Redesigning a nanobody against a peptidase C39 domain protein

The target is a peptidase C39 domain-containing protein from unclassified Queuovirinae.

Target sequence: MTIKLQHQPDQITCVSACAAMLMDRPVEAVVDEFHDDFYNYFIELDSYLAKHGVKLERTLNRQFLEHGAVYVLLVPSLNSHAHFHQVLADTRGAEVKIYDPARKGTQRYVGPCQAVEPGETEIISWVIDYKVVKAPAIGVE

Starting nanobody, numbered sequentially along the chain: QLQLVESGGGLVQAGGSMRLSCAASRNTGRLAVGWHRQAPGKQRELVAKIYRGLTIQADSVKGRFTISRDNTKNTVYLQMNSLKVEDTAVYYCAANRFGYYPDYWGQGTQVTVSS

Folding the sequences together gives this model.
């Protein structure tokens, strides 16, 4: 199963969009359920996703993307300088696939060694925020 | 509530170095923590920010300032080297949820760089 790309509806909802992609749920519904509680420190991403059958794990490996996994990555924002951004990396295929939920019509990251189109930037710097351990909607165990 | 207390400011000659500290009243491991500054007559601007080991710095301080975090002390540092008169400002520690505007601010510490 592949990840279906979704786009954050505004400048501050990339975490909700990553959650939506991992659950294969509409991003608007996830924003309504999650964003305010996350923003106000009532819930964390991993706790929210656990309620929906998605299991994330923090790992000691903060940089090396191993083959056969899905990761939640922290990257510098291309669209809001001096802000952080979250994307998904899927290493289960022949090449690393980046799912960047940046708003339509804005700059987004793409995987290493991919052909770069207008509005795209090859990812070269990241921190692994989480490894995805279970995500049934996208075919992870 | 989270409280942030800055220290380490003062007077320094141009070309000198200074380290600012931001002590948090509790663990900030799930927050972005950073430094902003406001010079007289200017708007407050981001200087540097750290979250989980990823750092961002303003172009004006790149290569001269380094932000770091000591989780055992709940403290974030700003190492300022090669200081310029233009770095004179009140420096504020700030913390926020990942990717958002700061929710918490310290009271500020004055840094004055003399020629």

All structures and outcomes here are computed predictions, untested by experiment.

Problem: The starting nanobody, our first reference, has no reliable pose, so its contacts are unknown. What does Arg97Tyr in its CDR3 loop do?

Solution: The mutant scores about the same, and the reference stays. Trading a charge for a ring leaves the pose unresolved.

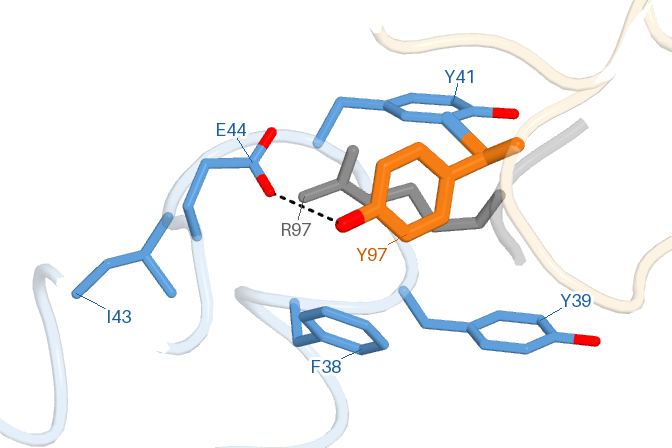
Arg97Tyr near target Phe38, Tyr41 and Glu44, with the old side chain gray, the new orange and target residues blue. The close-ups each come from a single predicted structure, whose polar contacts are dashed; some don't hold up in repeat predictions, and the text doesn't count them.

Problem: What about Leu54Asp/Arg97Phe/Asp103Lys, which rearranges charges across CDR2 and CDR3?

Solution: Predicted affinity falls. With the pose still uncertain, no contacts explain why.

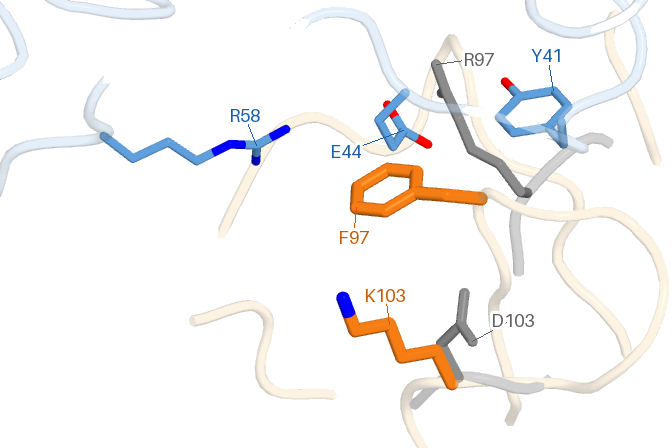
Arg97Phe/Asp103Lys near target Tyr41, Glu44 and Arg58, with the old binder overlaid on the new pose.

Problem: How do smaller side chains, Leu54Val/Arg97Thr, fare in those loops?

Solution: They score below the reference, again without a dependable pose.

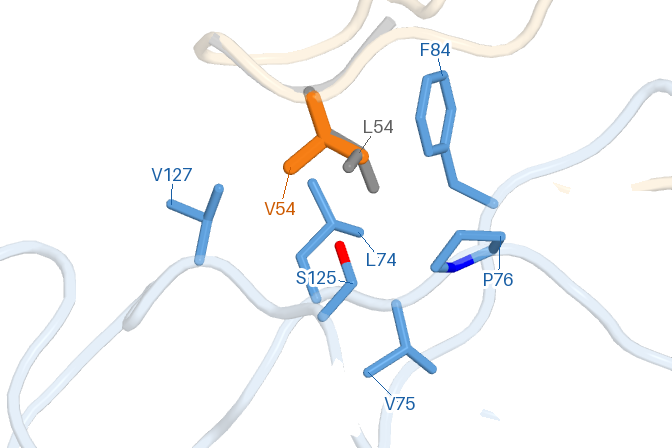
Leu54Val near target Leu74, Pro76 and Phe84.

Problem: Tyr51Asn/Arg97Phe removes a ring from CDR2 and adds one to CDR3. What follows?

Solution: The mutant underperforms in silico, and its placement is too uncertain to interpret.

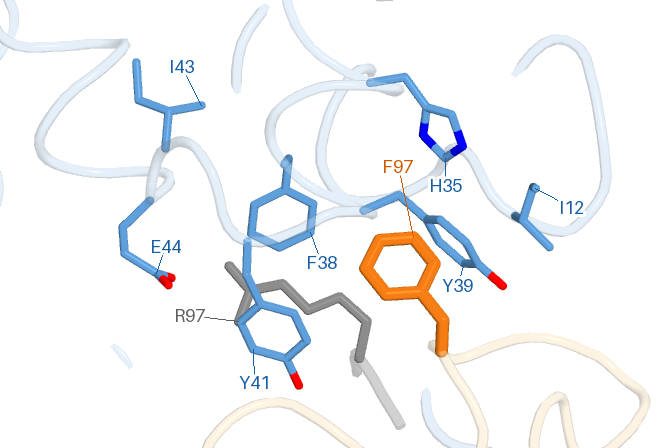
Arg97Phe near target Phe38, Tyr39 and Tyr41.

Problem: What if Tyr100Met replaces a CDR3 ring with a flexible chain?

Solution: Predicted affinity drops, and no clear pose emerges.

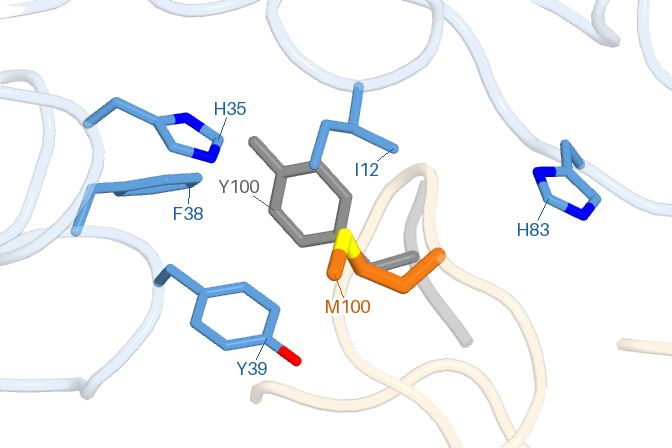
Tyr100Met near target Ile12, His35 and Tyr39.

Problem: How does extra CDR2 bulk, through Leu54Trp, compare?

Solution: It scores below the starting design, which remains the reference. Its contacts are equally unknown.

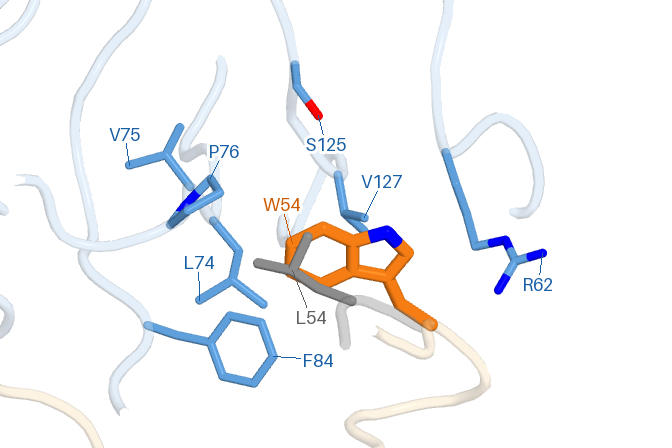
Leu54Trp near target Leu74, Pro76 and Val127.

Problem: Tyr101Asp/Asp103Glu adds one acidic side chain to CDR3 and lengthens another. What happens?

Solution: Predicted affinity rises sharply, and this becomes the reference. A confident pose appears, with Asp101 hydrogen bonding to target His83, while Glu103 has no steady partner. A carboxylate suits a histidine donor and may help settle the loop, though neither substitution is tested alone.

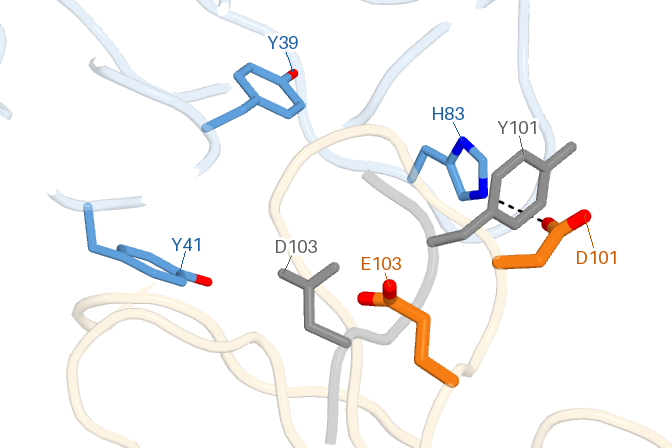
Tyr101Asp/Asp103Glu near target Tyr39, Tyr41 and His83.

Problem: Arg30 in CDR1 lies against target Tyr41 and Glu44, hydrogen bonding to the former's backbone and forming a salt bridge with the latter. What does Arg30Gly do?

Solution: It outperforms the reference in silico and is carried forward. Gly30 only grazes target Glu44, and binder Phe98 loses a backbone hydrogen bond to target Tyr39. However, binder Arg97 now rests on target Phe38 and bonds to its backbone, while binder Arg52 meets target Arg58. Removing the long side chain may let neighboring loops settle better.

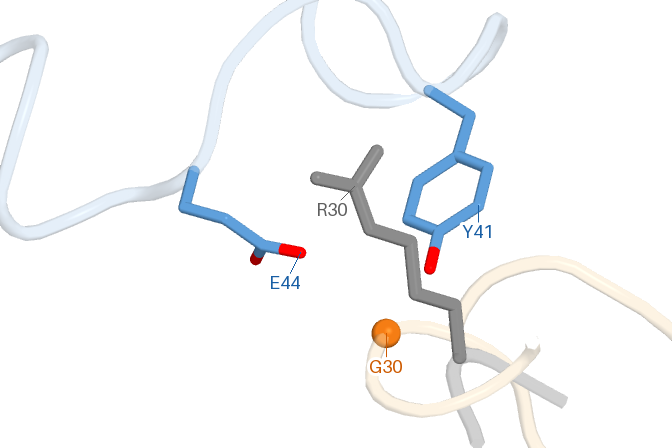
Arg30Gly near target Tyr41 and Glu44.

Problem: Asn27 in CDR1 has no lasting contact, and Gly53 in CDR2 brushes target Val127. How does Asn27Arg/Gly53Ser fare?

Solution: It scores far below the reference, and the pose becomes unreliable. CDR2 may need glycine's flexibility, but the added arginine could also be responsible.

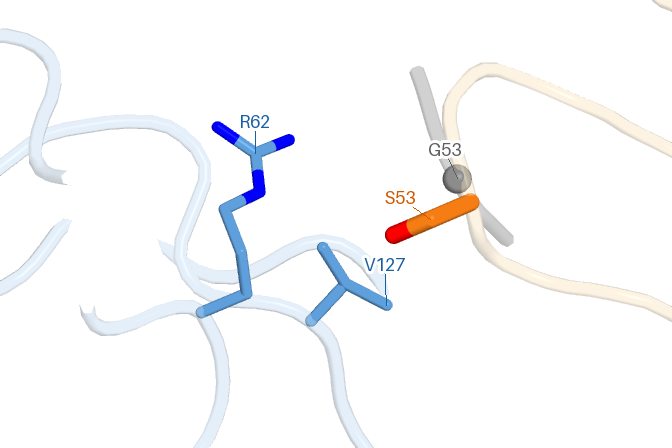
Gly53Ser near target Arg62 and Val127.

Problem: The backbone of Gly99 in CDR3 hydrogen bonds to target His83. What comes of Gly99Asp?

Solution: Predicted affinity falls. Asp99 sits against target His83 and Phe84, bonding to the latter's backbone, but binder Arg52 loses its packing with target Arg58, and binder Arg97 its bond to target Ile43. Accommodating aspartate in this loop seems to disturb contacts elsewhere.

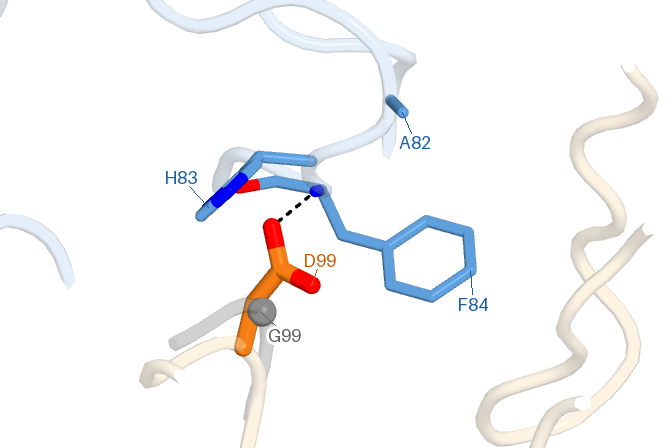
Gly99Asp near target Ala82, His83 and Phe84.

Problem: In CDR2, Lys49 bonds to the backbone of target Ala82 and touches Phe84. Binder Arg52 contacts target Arg58 and Arg62 and forms a salt bridge with Asp129, while binder Gly53 skims target Val127. What does Lys49Thr/Arg52Asn/Gly53Met do?

Solution: It underperforms heavily in silico, leaving no trustworthy pose. Lost polar contacts and crowding at position 53 are both plausible causes.

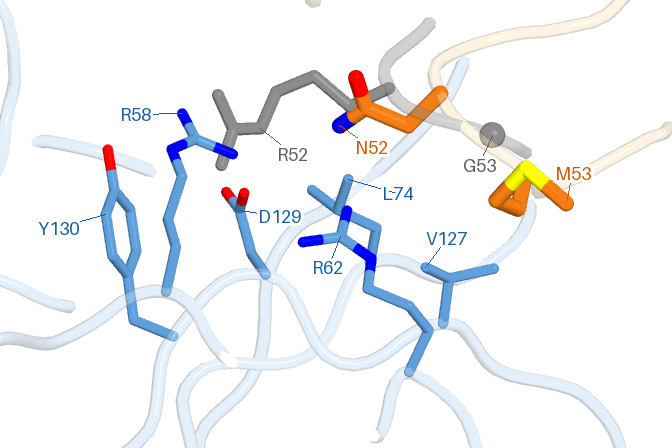
Arg52Asn/Gly53Met near target Arg58, Arg62 and Asp129.

Problem: Thr28 in CDR1 has no steady partner, and binder Gly99 bonds to target His83. Binder Tyr100 lies against target Ile12, His35 and Tyr39, bonding to Ile12's backbone. What about Thr28Ile/Gly99Asp/Tyr100Gly?

Solution: The mutant scores above the reference and replaces it. Asp99 now touches target Ile12 and hydrogen bonds to Tyr39, both former partners of the removed tyrosine. Binder Gly100 grazes target His83, and binder Ile28 makes no steady contact. Glycine may make room for the aspartate that scored poorly alone, although the three contributions cannot be separated.

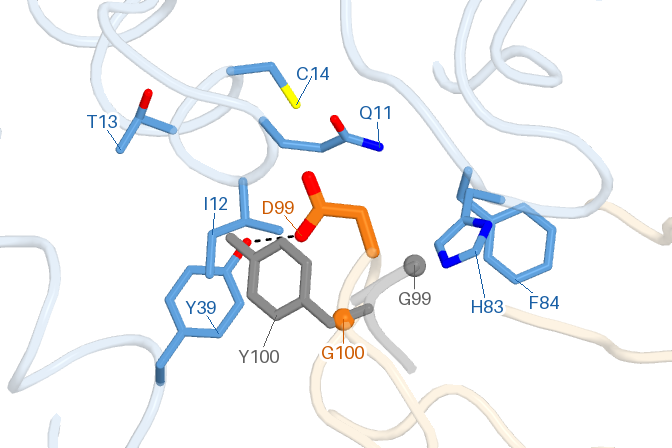
Gly99Asp/Tyr100Gly near target Ile12, Tyr39 and His83.

Problem: Binder Gly30 lightly touches target Tyr41 and Glu44. With CDR3 changed, how does the reversal Gly30Arg fare?

Solution: Predicted affinity declines. Arginine recovers its salt bridge and hydrogen bond, and some contacts form elsewhere, but binder Arg97 loses target Phe38, and binder Ile56 loses target His83. In both directions, the Phe38 contact accompanies the better outcome, suggesting it matters more than this salt bridge.

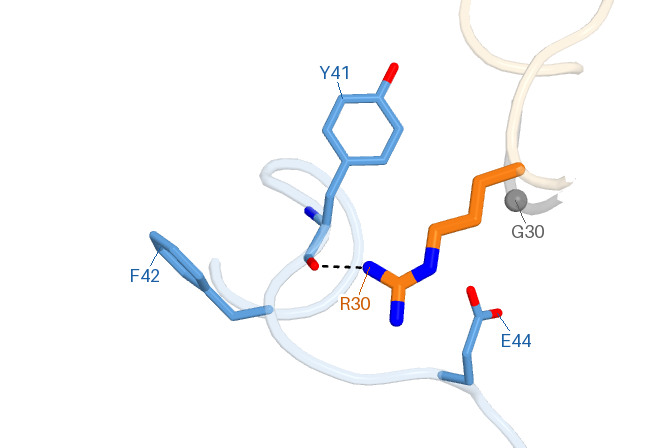
Gly30Arg near target Tyr41, Phe42 and Glu44.

Problem: Binder Lys49 bonds to the backbone of target Ala82 and touches Phe84, while binder Tyr51 covers target Leu74 and Phe84. What does Lys49Thr/Tyr51Met change?

Solution: The mutant scores below the reference. Both positions keep their packing partners, but the Ala82 bond disappears, as does binder Arg97's bond to target Ile43. Threonine is probably too short to replace lysine, and new contacts elsewhere apparently do not compensate.

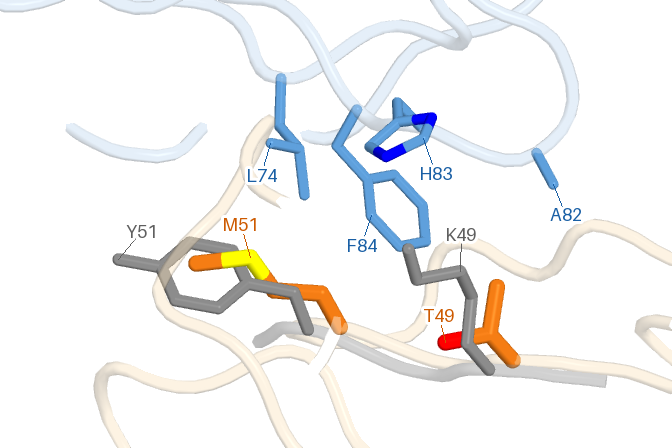
Lys49Thr/Tyr51Met near target Leu74, Ala82 and Phe84.

Problem: Binder Arg97 hydrogen bonds with target Phe38, Tyr41 and Ile43 and forms a salt bridge with Glu44. Binder Phe98 nestles among target Val15, Phe38, Leu74, Phe84, His85 and Gln86. How does Arg97Tyr/Phe98Ile compare?

Solution: Predicted affinity falls steeply. Tyr97 keeps only packing against target Phe38 and Tyr39. Binder Ile98 gains a backbone hydrogen bond with target Phe84 but no longer reaches Phe38, Leu74 or Gln86. The likely cost is a dismantled polar network together with a less well filled pocket.

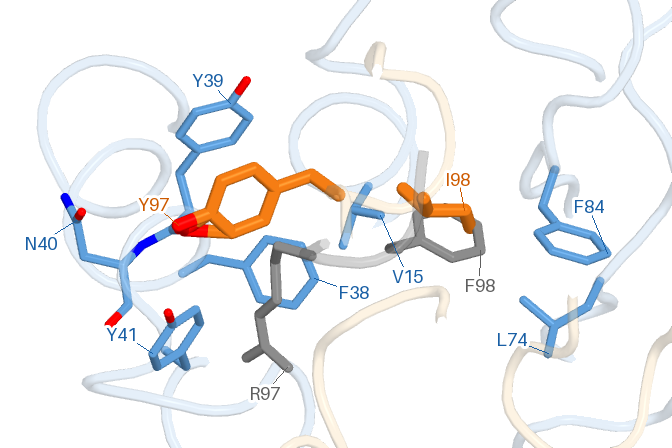
Arg97Tyr/Phe98Ile near target Val15, Phe38 and Phe84.

Problem: In CDR2, Ile50 grazes target Phe84. Binder Arg52 leans on the like-charged target Arg58 and bonds through its backbone to target Arg62. What does Ile50Val/Arg52Thr bring?

Solution: It underperforms in silico. Val50 changes little and Thr52 adds a hydrogen bond to target Arg62, but the Arg58 contact goes, and binder Leu54 leaves target Pro76. Lost packing may outweigh any relief from charge repulsion.

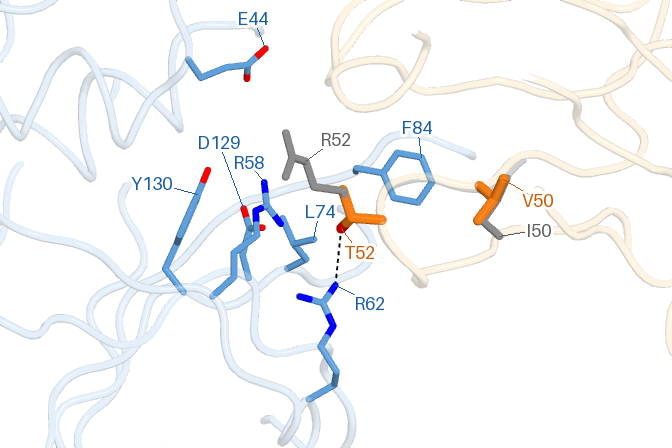
Ile50Val/Arg52Thr near target Arg58, Arg62 and Phe84.

Problem: Binder Arg52 meets target Arg58 and Arg62, while binder Asp99 touches target Ile12 and bonds to Tyr39. What if both turn hydrophobic, as Arg52Trp/Asp99Ile?

Solution: The mutant scores far below the reference. Trp52 lies against target Arg62 and Val127, and binder Ile99 against target Val15, Phe38 and Tyr39. Both positions lose their hydrogen bonds, while binder Arg97 and Phe98 lose packing with target Tyr39 and His85, respectively. The added hydrophobic bulk may displace better-matched contacts.

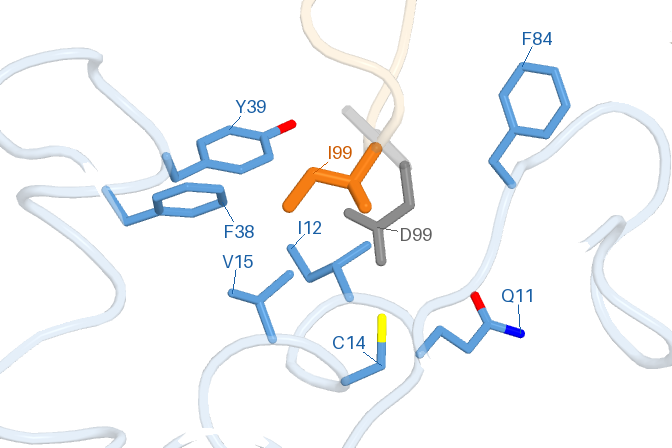
Asp99Ile near target Val15, Phe38 and Tyr39.

The best design overall carries Thr28Ile/Arg30Gly/Gly99Asp/Tyr100Gly/Tyr101Asp/Asp103Glu. It scores far above the start and has a confidently predicted interface.

Final sequence: QLQLVESGGGLVQAGGSMRLSCAASRNIGGLAVGWHRQAPGKQRELVAKIYRGLTIQADSVKGRFTISRDNTKNTVYLQMNSLKVEDTAVYYCAANRFDGDPEYWGQGTQVTVSS

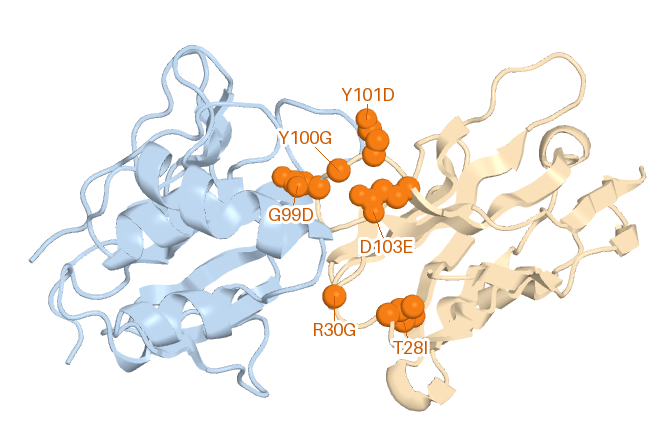
The final complex, with the target pale blue, the binder pale orange and side chains that differ from the start as orange spheres.

The predictions favor a binder anchored by CDR3, with Arg97 reaching the target's backbone at Phe38 and Ile43 and its charge at Glu44, and an aromatic Phe98 filling the pocket around target Val15, Leu74 and Phe84. Acidic side chains at binder positions 99, 101 and 103 hydrogen bond to target Tyr39, His83 and Tyr41, respectively, although Asp99 is favored only in the company of Gly100 and Ile28.

In CDR2, the models favor hydrophobic Tyr51, Leu54 and Ile56 over the target patch of Leu74, Pro76 and Phe84, with long, basic side chains at binder positions 49 and 52. They disfavor arginine at position 30 despite its salt bridge, and on the evidence of combined substitutions, they also argue against enlarging Gly53, replacing the Arg97 and Phe98 pair, or making positions 52 and 99 hydrophobic.